Interviewer: What surface does this nanobody cover on its target, an outer membrane protein from Bdellovibrio bacteriovorus?

Designer: A mostly helical face, mixing hydrophobic patches with polar and charged side chains. Structures and binding changes alike are computer predictions, not measurements.

Interviewer: Both chains are numbered sequentially, without antibody numbering.

The target is: MKNLLITGALVLAAMTAMAEAKIGFVDMQKAIKATSAGKKATAELDAQFESEKKNFEKKEAELKTMAQDLEKKKAVMSEEAFKAKQIEYQKAVMAFRDSMAKSQNEIQKKQEQLTAPILEKMEKVIAQVSKEKGFTMVLQDTRMIVYSVAEVDLTEDVVKAYEKEK

The starting nanobody is: QVQLQESGGGLVQAGGSLRLSCAASGTNITRSNMGWYRQAPGKERELVAGILFWVVPIYADSVKSRFTISRDNAKNTVYLQMNSLKPEDTAVYYCAAKDYSSIGGPYWGQGTQVTVSS

Predicted structure:
Amino acid sequence: MKNLLITGALVLAAMTAMAEAKIGFVDMQKAIKATSAGKKATAELDAQFESEKKNFEKKEAELKTMAQDLEKKKAVMSEEAFKAKQIEYQKAVMAFRDSMAKSQNEIQKKQEQLTAPILEKMEKVIAQVSKEKGFTMVLQDTRMIVYSVAEVDLTEDVVKAYEKEK
Amino acid sequence: QVQLQESGGGLVQAGGSLRLSCAASGTNITRSNMGWYRQAPGKERELVAGILFWVVPIYADSVKSRFTISRDNAKNTVYLQMNSLKPEDTAVYYCAAKDYSSIGGPYWGQGTQVTVSS
Repeated sequence: MKNLLITGALVLAAMTAMAEAKIGFVDMQKAIKATSAGKKATAELDAQFESEKKNFEKKEAELKTMAQDLEKKKAVMSEEAFKAKQIEYQKAVMAFRDSMAKSQNEIQKKQEQLTAPILEKMEKVIAQVSKEKGFTMVLQDTRMIVYSVAEVDLTEDVVKAYEKEK
Repeated sequence: QVQLQESGGGLVQAGGSLRLSCAASGTNITRSNMGWYRQAPGKERELVAGILFWVVPIYADSVKSRFTISRDNAKNTVYLQMNSLKPEDTAVYYCAAKDYSSIGGPYWGQGTQVTVSS
């Protein structure tokens, strides 16, 4: 009687140890770009980027103009007037540096605000689709895949599931 | 898909120099935060140098003044000039990119080995 219980336990342990891995993949960029939420967030970020770039370019051009004017007028200015203009230019450069640091922080915050909800939902949807189809692991980086069958590419299934869960 | 290809690693004696290159495709590096990271055996991957949207370089304290990050927009390529190399700089160096509008990422290259012998 005791030997039957030991045999049963070994069989259960062997079955769990021999469970097969089923590995799928998702092209995350393709999936995100195919969703309406992804397209909208990308368009908002593109617009913000172009706005910030124009603002940066304007400020940079203003500093170049100040530097050029200072150089052109050096010979016709008094020493006191030239030094005052140099101080003004130096202050403008420091303000520009501070503005760039603030702009970088605001850009990062906006990126997180717009992208975090999409990434969170995408992760949930990937897990859901993967469990339903019996996958044990899903990869998001396809660069190391030399060969796969179509059934392990979950990208379209994930997009469909993402759009339904609205 | 974004692809990053590192090159320029190798074996060098302490005090020597190397230049790493990261050629990018599928993203425009002028719209991206670009970075070099390194990972020594048994250690976590750490930021070495970054170049931000506005061409503002940032550096880890351990490499300041020795390493310089730069980019060539026409070639869509980022560089890491490594001078005065030390044995503790030995690691696999990875390029990373995150486009401003990207919802995924960051994206990583496969890495290039840098070995600095004493």

In CDR1, Asn33 grazes target Gln104 and Gln108. True or false: N33D would favor binding.

Designer: False; predicted binding falls sharply, with no reliable pose. A negative charge may be unwelcome here.

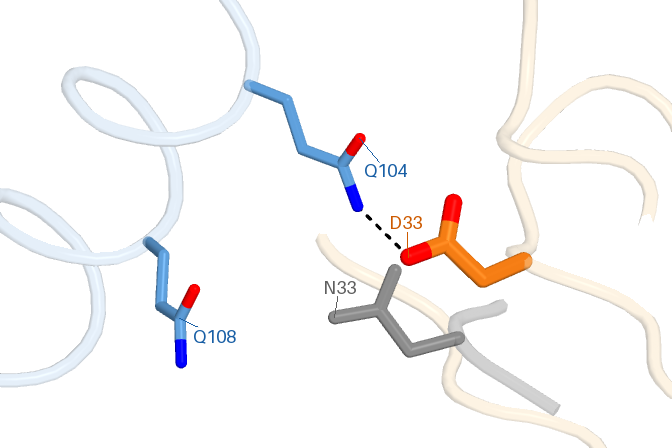
N33D near target Gln104 and Gln108, with old side chains gray, new ones orange and target residues blue. In every panel, a dashed line is a polar contact in that particular model; a bond that most other predictions lack is treated as absent in the text.

Interviewer: In CDR3, Ser101 hydrogen-bonds to target Asp46. Could S101L tighten the hold?

Designer: No, the modelled hold is looser and the pose uncertain. Leucine cannot make that bond, which probably matters.

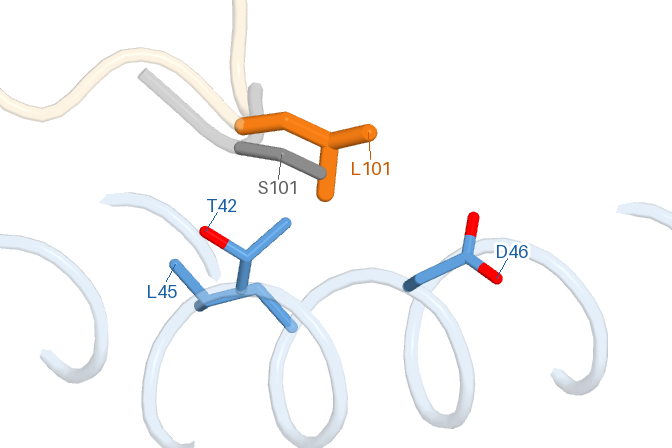
S101L near target Thr42 and Asp46.

Interviewer: CDR3's Gly104 skims target Gln29, Ile32 and Leu119. Does G104M undermine the interface?

Designer: No, it improves predicted binding and becomes the working design. Methionine rests against target Met28, Gln29 and Ile32, apparently filling space that glycine leaves empty.

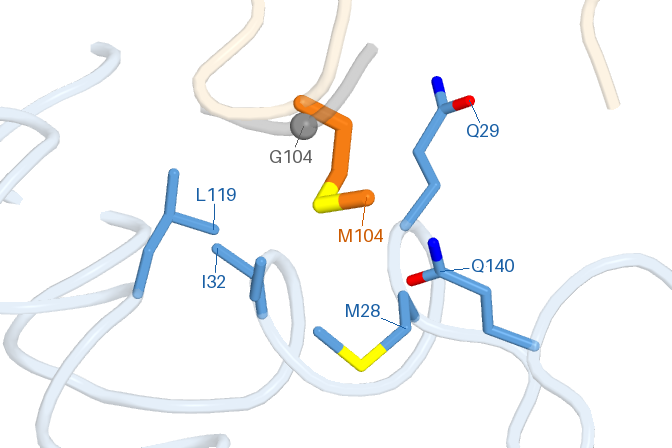
G104M near target Met28, Gln29 and Ile32.

Interviewer: Beside that methionine, Ile103 contacts target Ile32, Gly38, Thr115 and Leu119. True or false: I103L with M104W would favor binding.

Designer: False; predicted binding is about the same, so we keep neither. Leucine trades target Thr115 and Leu119 for Ala41, while tryptophan adds Leu119 and Gln140. The changes may balance out.

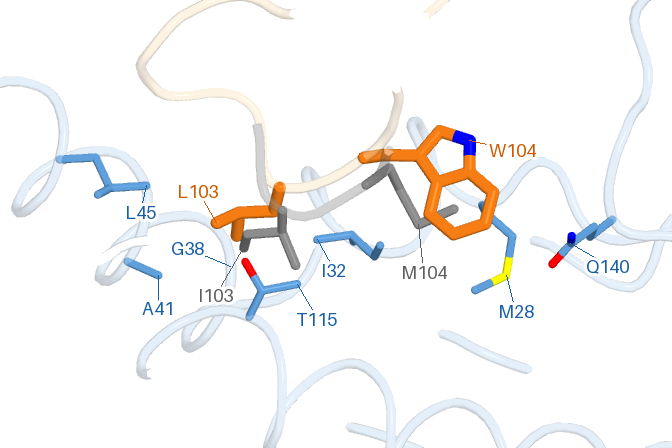
I103L and M104W near target Met28, Ile32 and Ala41.

Interviewer: In CDR3, Tyr100 lies against target Leu45, Gln48, Phe49 and Ile107, hydrogen-bonding to Gln48 and, through its backbone, Gln111. Tyr107 bonds to target Gln29. Could Y100Q with Y107L tighten the hold?

Designer: No, the predicted hold is far looser, without a dependable pose. Polar glutamine may suit that hydrophobic patch poorly, but either substitution could be responsible.

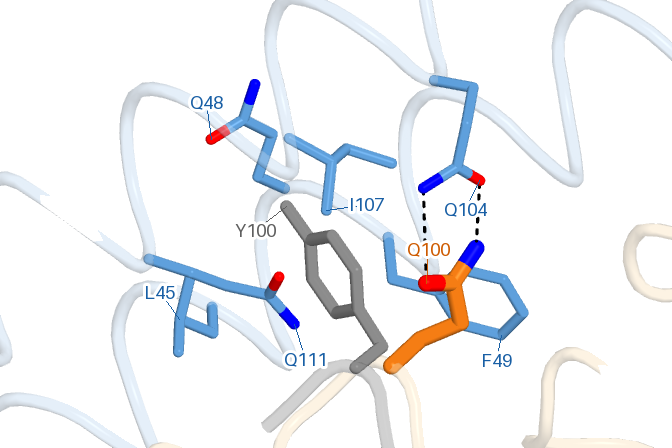
Y100Q near target Leu45, Phe49 and Ile107.

Interviewer: Take those tyrosines again, plus Ser101, bonded to target Asp46's side chain and backbone. Do Y100R, S101G and Y107K undermine the working design?

Designer: Yes, severely in the prediction, and no clear pose emerges. Lost hydrogen bonds or the two added charges could explain it.

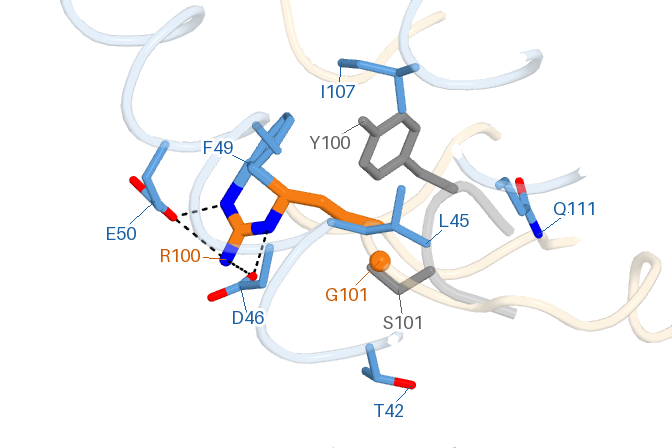
Y100R and S101G near target Asp46 and Phe49.

Interviewer: CDR1's Arg31 forms salt bridges with target Asp46 and Glu50 and touches Phe49. True or false: R31V with S101L, at Asp46's other partner, would favor binding.

Designer: False; predicted binding drops steeply, leaving the pose unresolved. Neither replacement can bond with that acidic patch, though S101L already hurts the starting design alone.

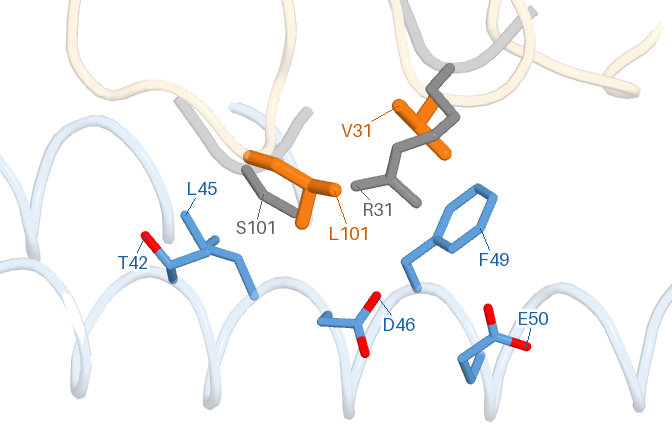
R31V and S101L near target Asp46 and Glu50.

Interviewer: Could S101T, another hydroxyl in place of the serine bonded to target Asp46, tighten the hold?

Designer: No, the computed hold loosens. Threonine touches Asp46 without hydrogen-bonding, and binder Tyr100 loses packing against target Gln48. The extra methyl may misalign the hydroxyl in this setting.

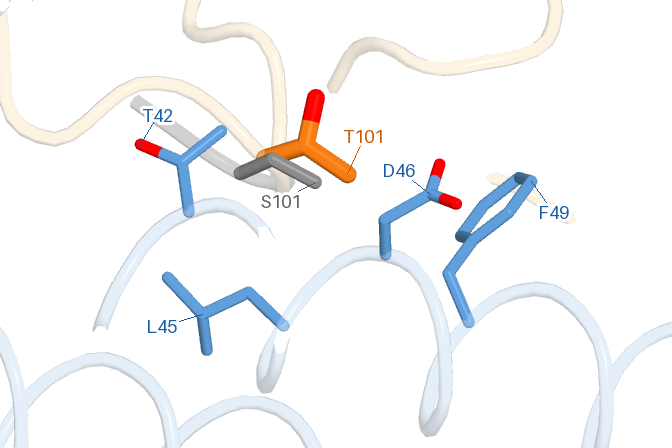
S101T near target Thr42 and Asp46.

Interviewer: Ser101 still holds target Asp46, and Ile103 its pocket around target Ile32. Does S101R with I103R undermine that?

Designer: Yes, predicted binding is much weaker, with no trustworthy pose. Burying arginine in a hydrophobic pocket is probably costly, though the substitutions can't be separated.

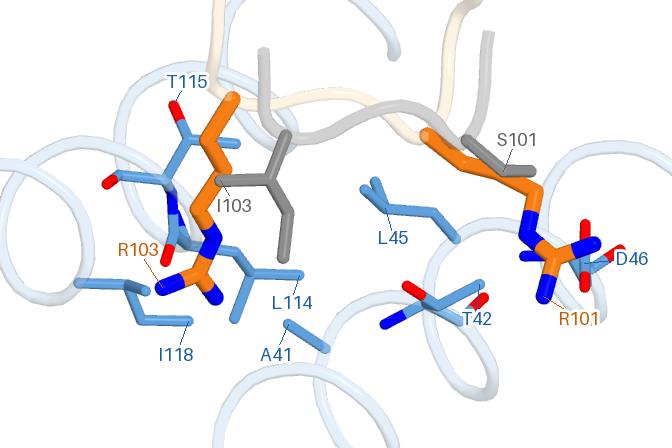
S101R and I103R, overlaid on the earlier pose, near target Asp46, Thr115 and Ile118.

Interviewer: True or false: I103F, in that pocket of target Ile32, Gly38, Thr115 and Leu119, would favor binding.

Designer: False; predicted binding barely moves, and isoleucine stays. Phenylalanine reaches target Ala41 and Ile118, and its backbone bonds to Gln29, but binder Tyr107's bond to Gln29 disappears. Gains and losses seem to cancel.

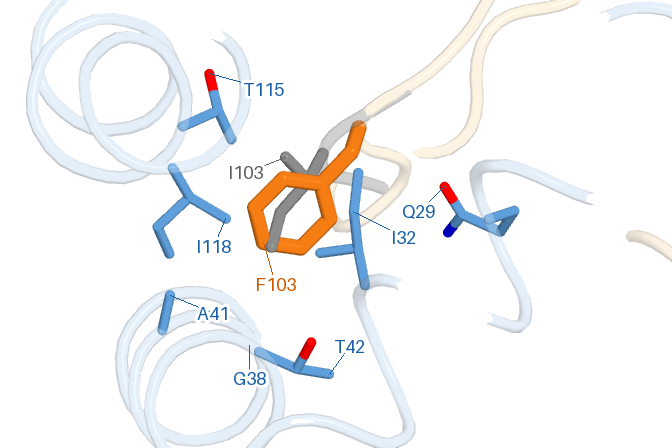
I103F near target Gln29, Ile32 and Ile118.

Interviewer: CDR2's Leu52 leans on target Gln104, and Tyr100 spans target Leu45, Gln48, Phe49 and Ile107. Could L52G with Y100V tighten the hold?

Designer: Yes, the predicted hold is far tighter, making this the working design. Glycine scarcely meets Gln104, and valine keeps just Phe49 and the backbone bond to Gln111. However, binder Phe53's backbone now bonds to target Gln104, and binder Trp54 to target Ser103. Less bulk may let CDR2 settle closer, though neither substitution earns the credit alone.

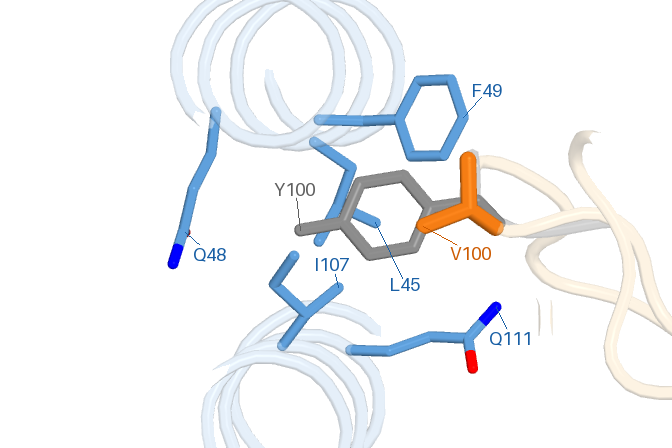
Y100V near target Phe49 and Gln111.

Interviewer: CDR2's Val55 brushes target Gln104, Ser101 contacts target Thr42 and Asp46, and Ile103 occupies its pocket. Do V55G, S101T and I103F undermine the working design?

Designer: No, they strengthen predicted binding, and all three carry forward. Glycine makes no lasting contact, threonine hydrogen-bonds to target Lys33, and phenylalanine fills the pocket while its backbone bonds to target Gln29. Binder Asn33 gains a bond to target Gln104. Neither S101T nor I103F helps alone in the earlier setting, so context probably matters.

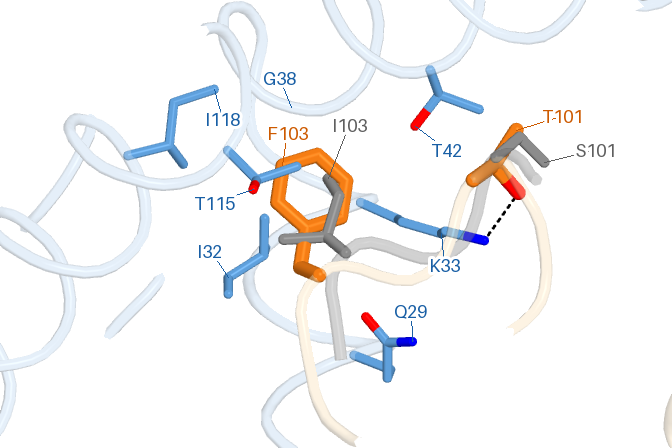
S101T and I103F near target Gln29, Lys33 and Thr42.

Interviewer: Arg31 pairs with target Asp46 and Glu50, CDR3's Ser102 bonds to target Gln29 and Gln111, and Phe103 sits in the pocket. True or false: R31Y, S102T and F103Q would favor binding.

Designer: False; predicted binding suffers heavily. The nanobody shifts, with tyrosine against target Arg97 and Met100 and the other two hardly touching anything. Losing salt bridges and a hydrophobic anchor together may dislodge it.

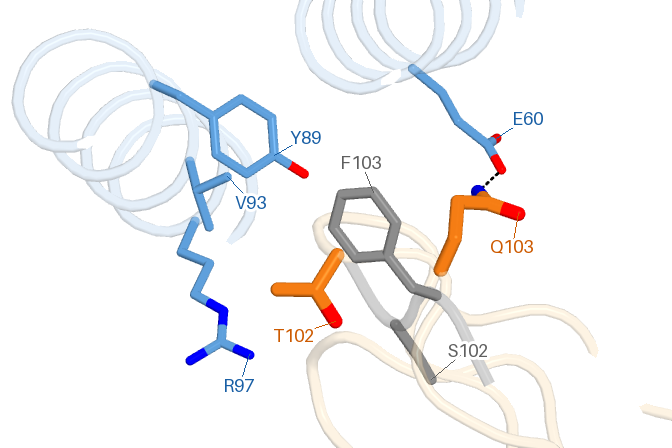
S102T and F103Q near target Glu60, Tyr89 and Arg97, with the old binder overlaid on the new pose.

Interviewer: Asn33 bonds to target Gln104, CDR2's Trp54 covers target Phe49, Phe56 and their neighbors, and Met104 contacts target Met28, Gln29 and Leu119. Could N33A, W54F and M104G tighten the hold?

Designer: No, the modelled hold stays similar, so none is kept. Alanine and glycine contribute little contact, while phenylalanine retains most of tryptophan's patch. New backbone bonds from CDR2 to target Gln104 may compensate.

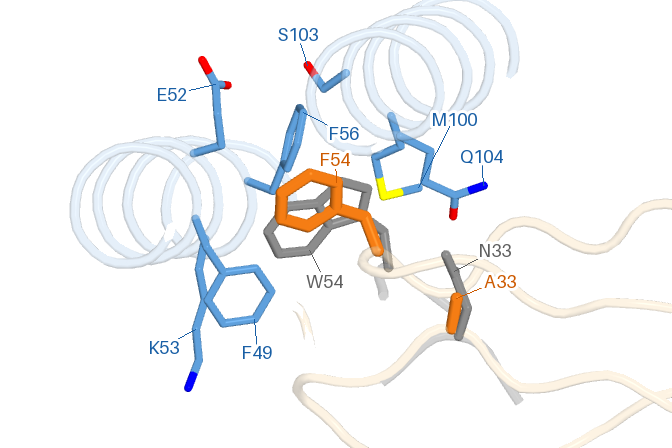
N33A and W54F near target Phe49, Phe56 and Gln104.

Interviewer: Ser102 bonds to target Gln29 and, through its backbone, Gln111. Does S102V undermine that?

Designer: Yes, predicted binding weakens. Valine only grazes both glutamines, suggesting that the small hydroxyl side chain helps position the loop.

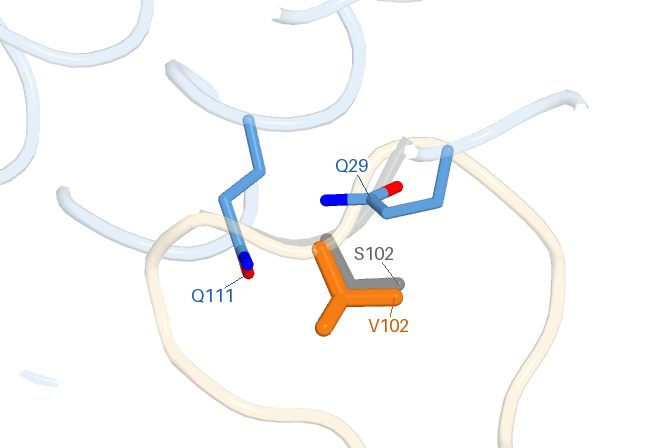
S102V near target Gln29 and Gln111.

Interviewer: Gly52 barely reaches target Gln104. True or false: G52L with S102G, at that glutamine-bonding serine, would favor binding.

Designer: False; it is predicted to disfavor binding. The new glycine keeps the Gln111 bond but loses Gln29. Leucine contacts target Gln104, while binder Asn33 and Phe53 lose their bonds to it. Either change could be the cause.

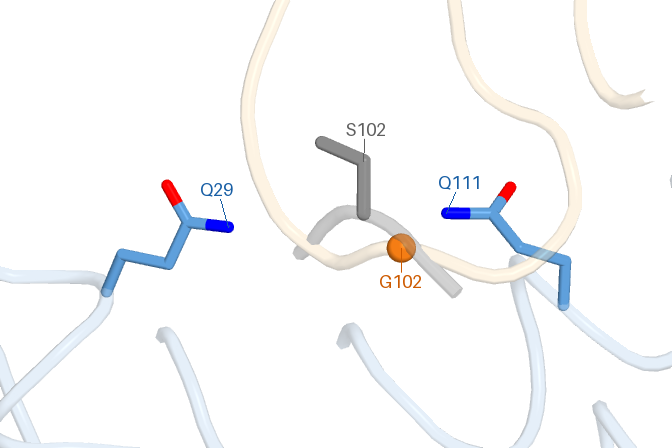
S102G near target Gln29 and Gln111.

Interviewer: With Gly52 beside target Gln104, and Met104 on target Met28, Gln29 and Leu119, could G52V and M104W tighten the hold?

Designer: No, the predicted hold is much looser. Tryptophan trades target Leu119 for Ile32. Valine contacts target Gln104, and the same two bonds vanish. Crowding at binder position 52 is a plausible but unisolated cause.

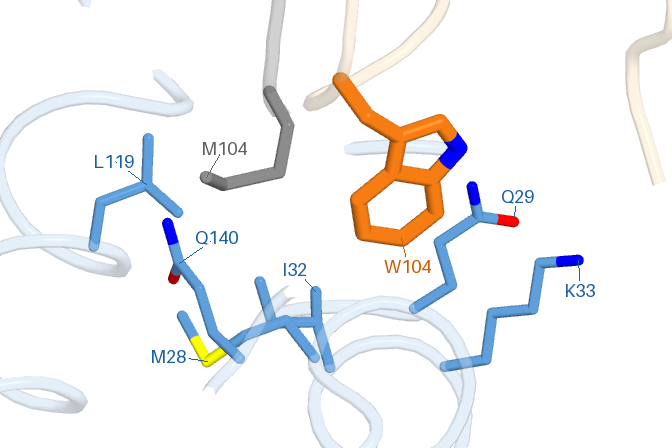
M104W near target Met28, Ile32 and Leu119.

Interviewer: Which design comes out best overall?

Designer: The one carrying L52G, V55G, Y100V, S101T, I103F and G104M. It is predicted to bind far better than the start, with a confidently modelled interface.

Its sequence is: QVQLQESGGGLVQAGGSLRLSCAASGTNITRSNMGWYRQAPGKERELVAGIGFWGVPIYADSVKSRFTISRDNAKNTVYLQMNSLKPEDTAVYYCAAKDVTSFMGPYWGQGTQVTVSS

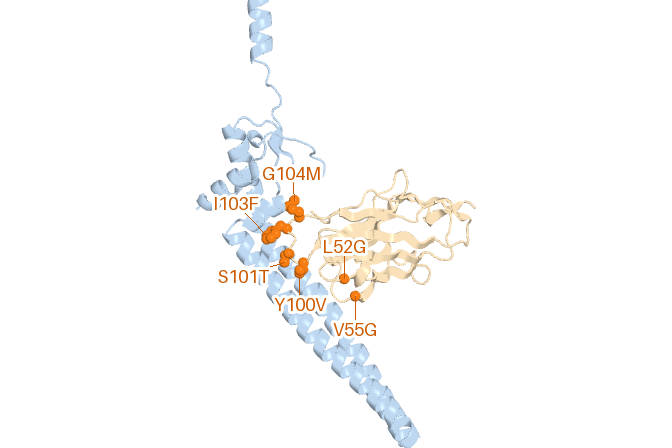
The final complex, with the target pale blue, the binder pale orange and changed side chains as orange spheres.

Interviewer: What does this target want from a binder?

Designer: The predictions favor hydrophobic side chains at binder positions 103 and 104, against target Ile32, Ile118 and Met28, although glycine at 104 is tolerated in one combination. They favor aromatics at binder 53 and 54 and a compact valine at 100, all around target Phe49. The best design's polar contacts include binder Arg31 with target Asp46 and Glu50, binder Thr101 with target Lys33, and binder Ser102 with target Gln29. Glycine at binder 52 appears to leave useful room near target Gln104.

They disfavor aspartate at binder 33 and losing the hydroxyl at 101 or 102. Judging only from combined substitutions, they also argue against charged or polar side chains at 100 and 103, replacing Arg31, and restoring bulk at 52.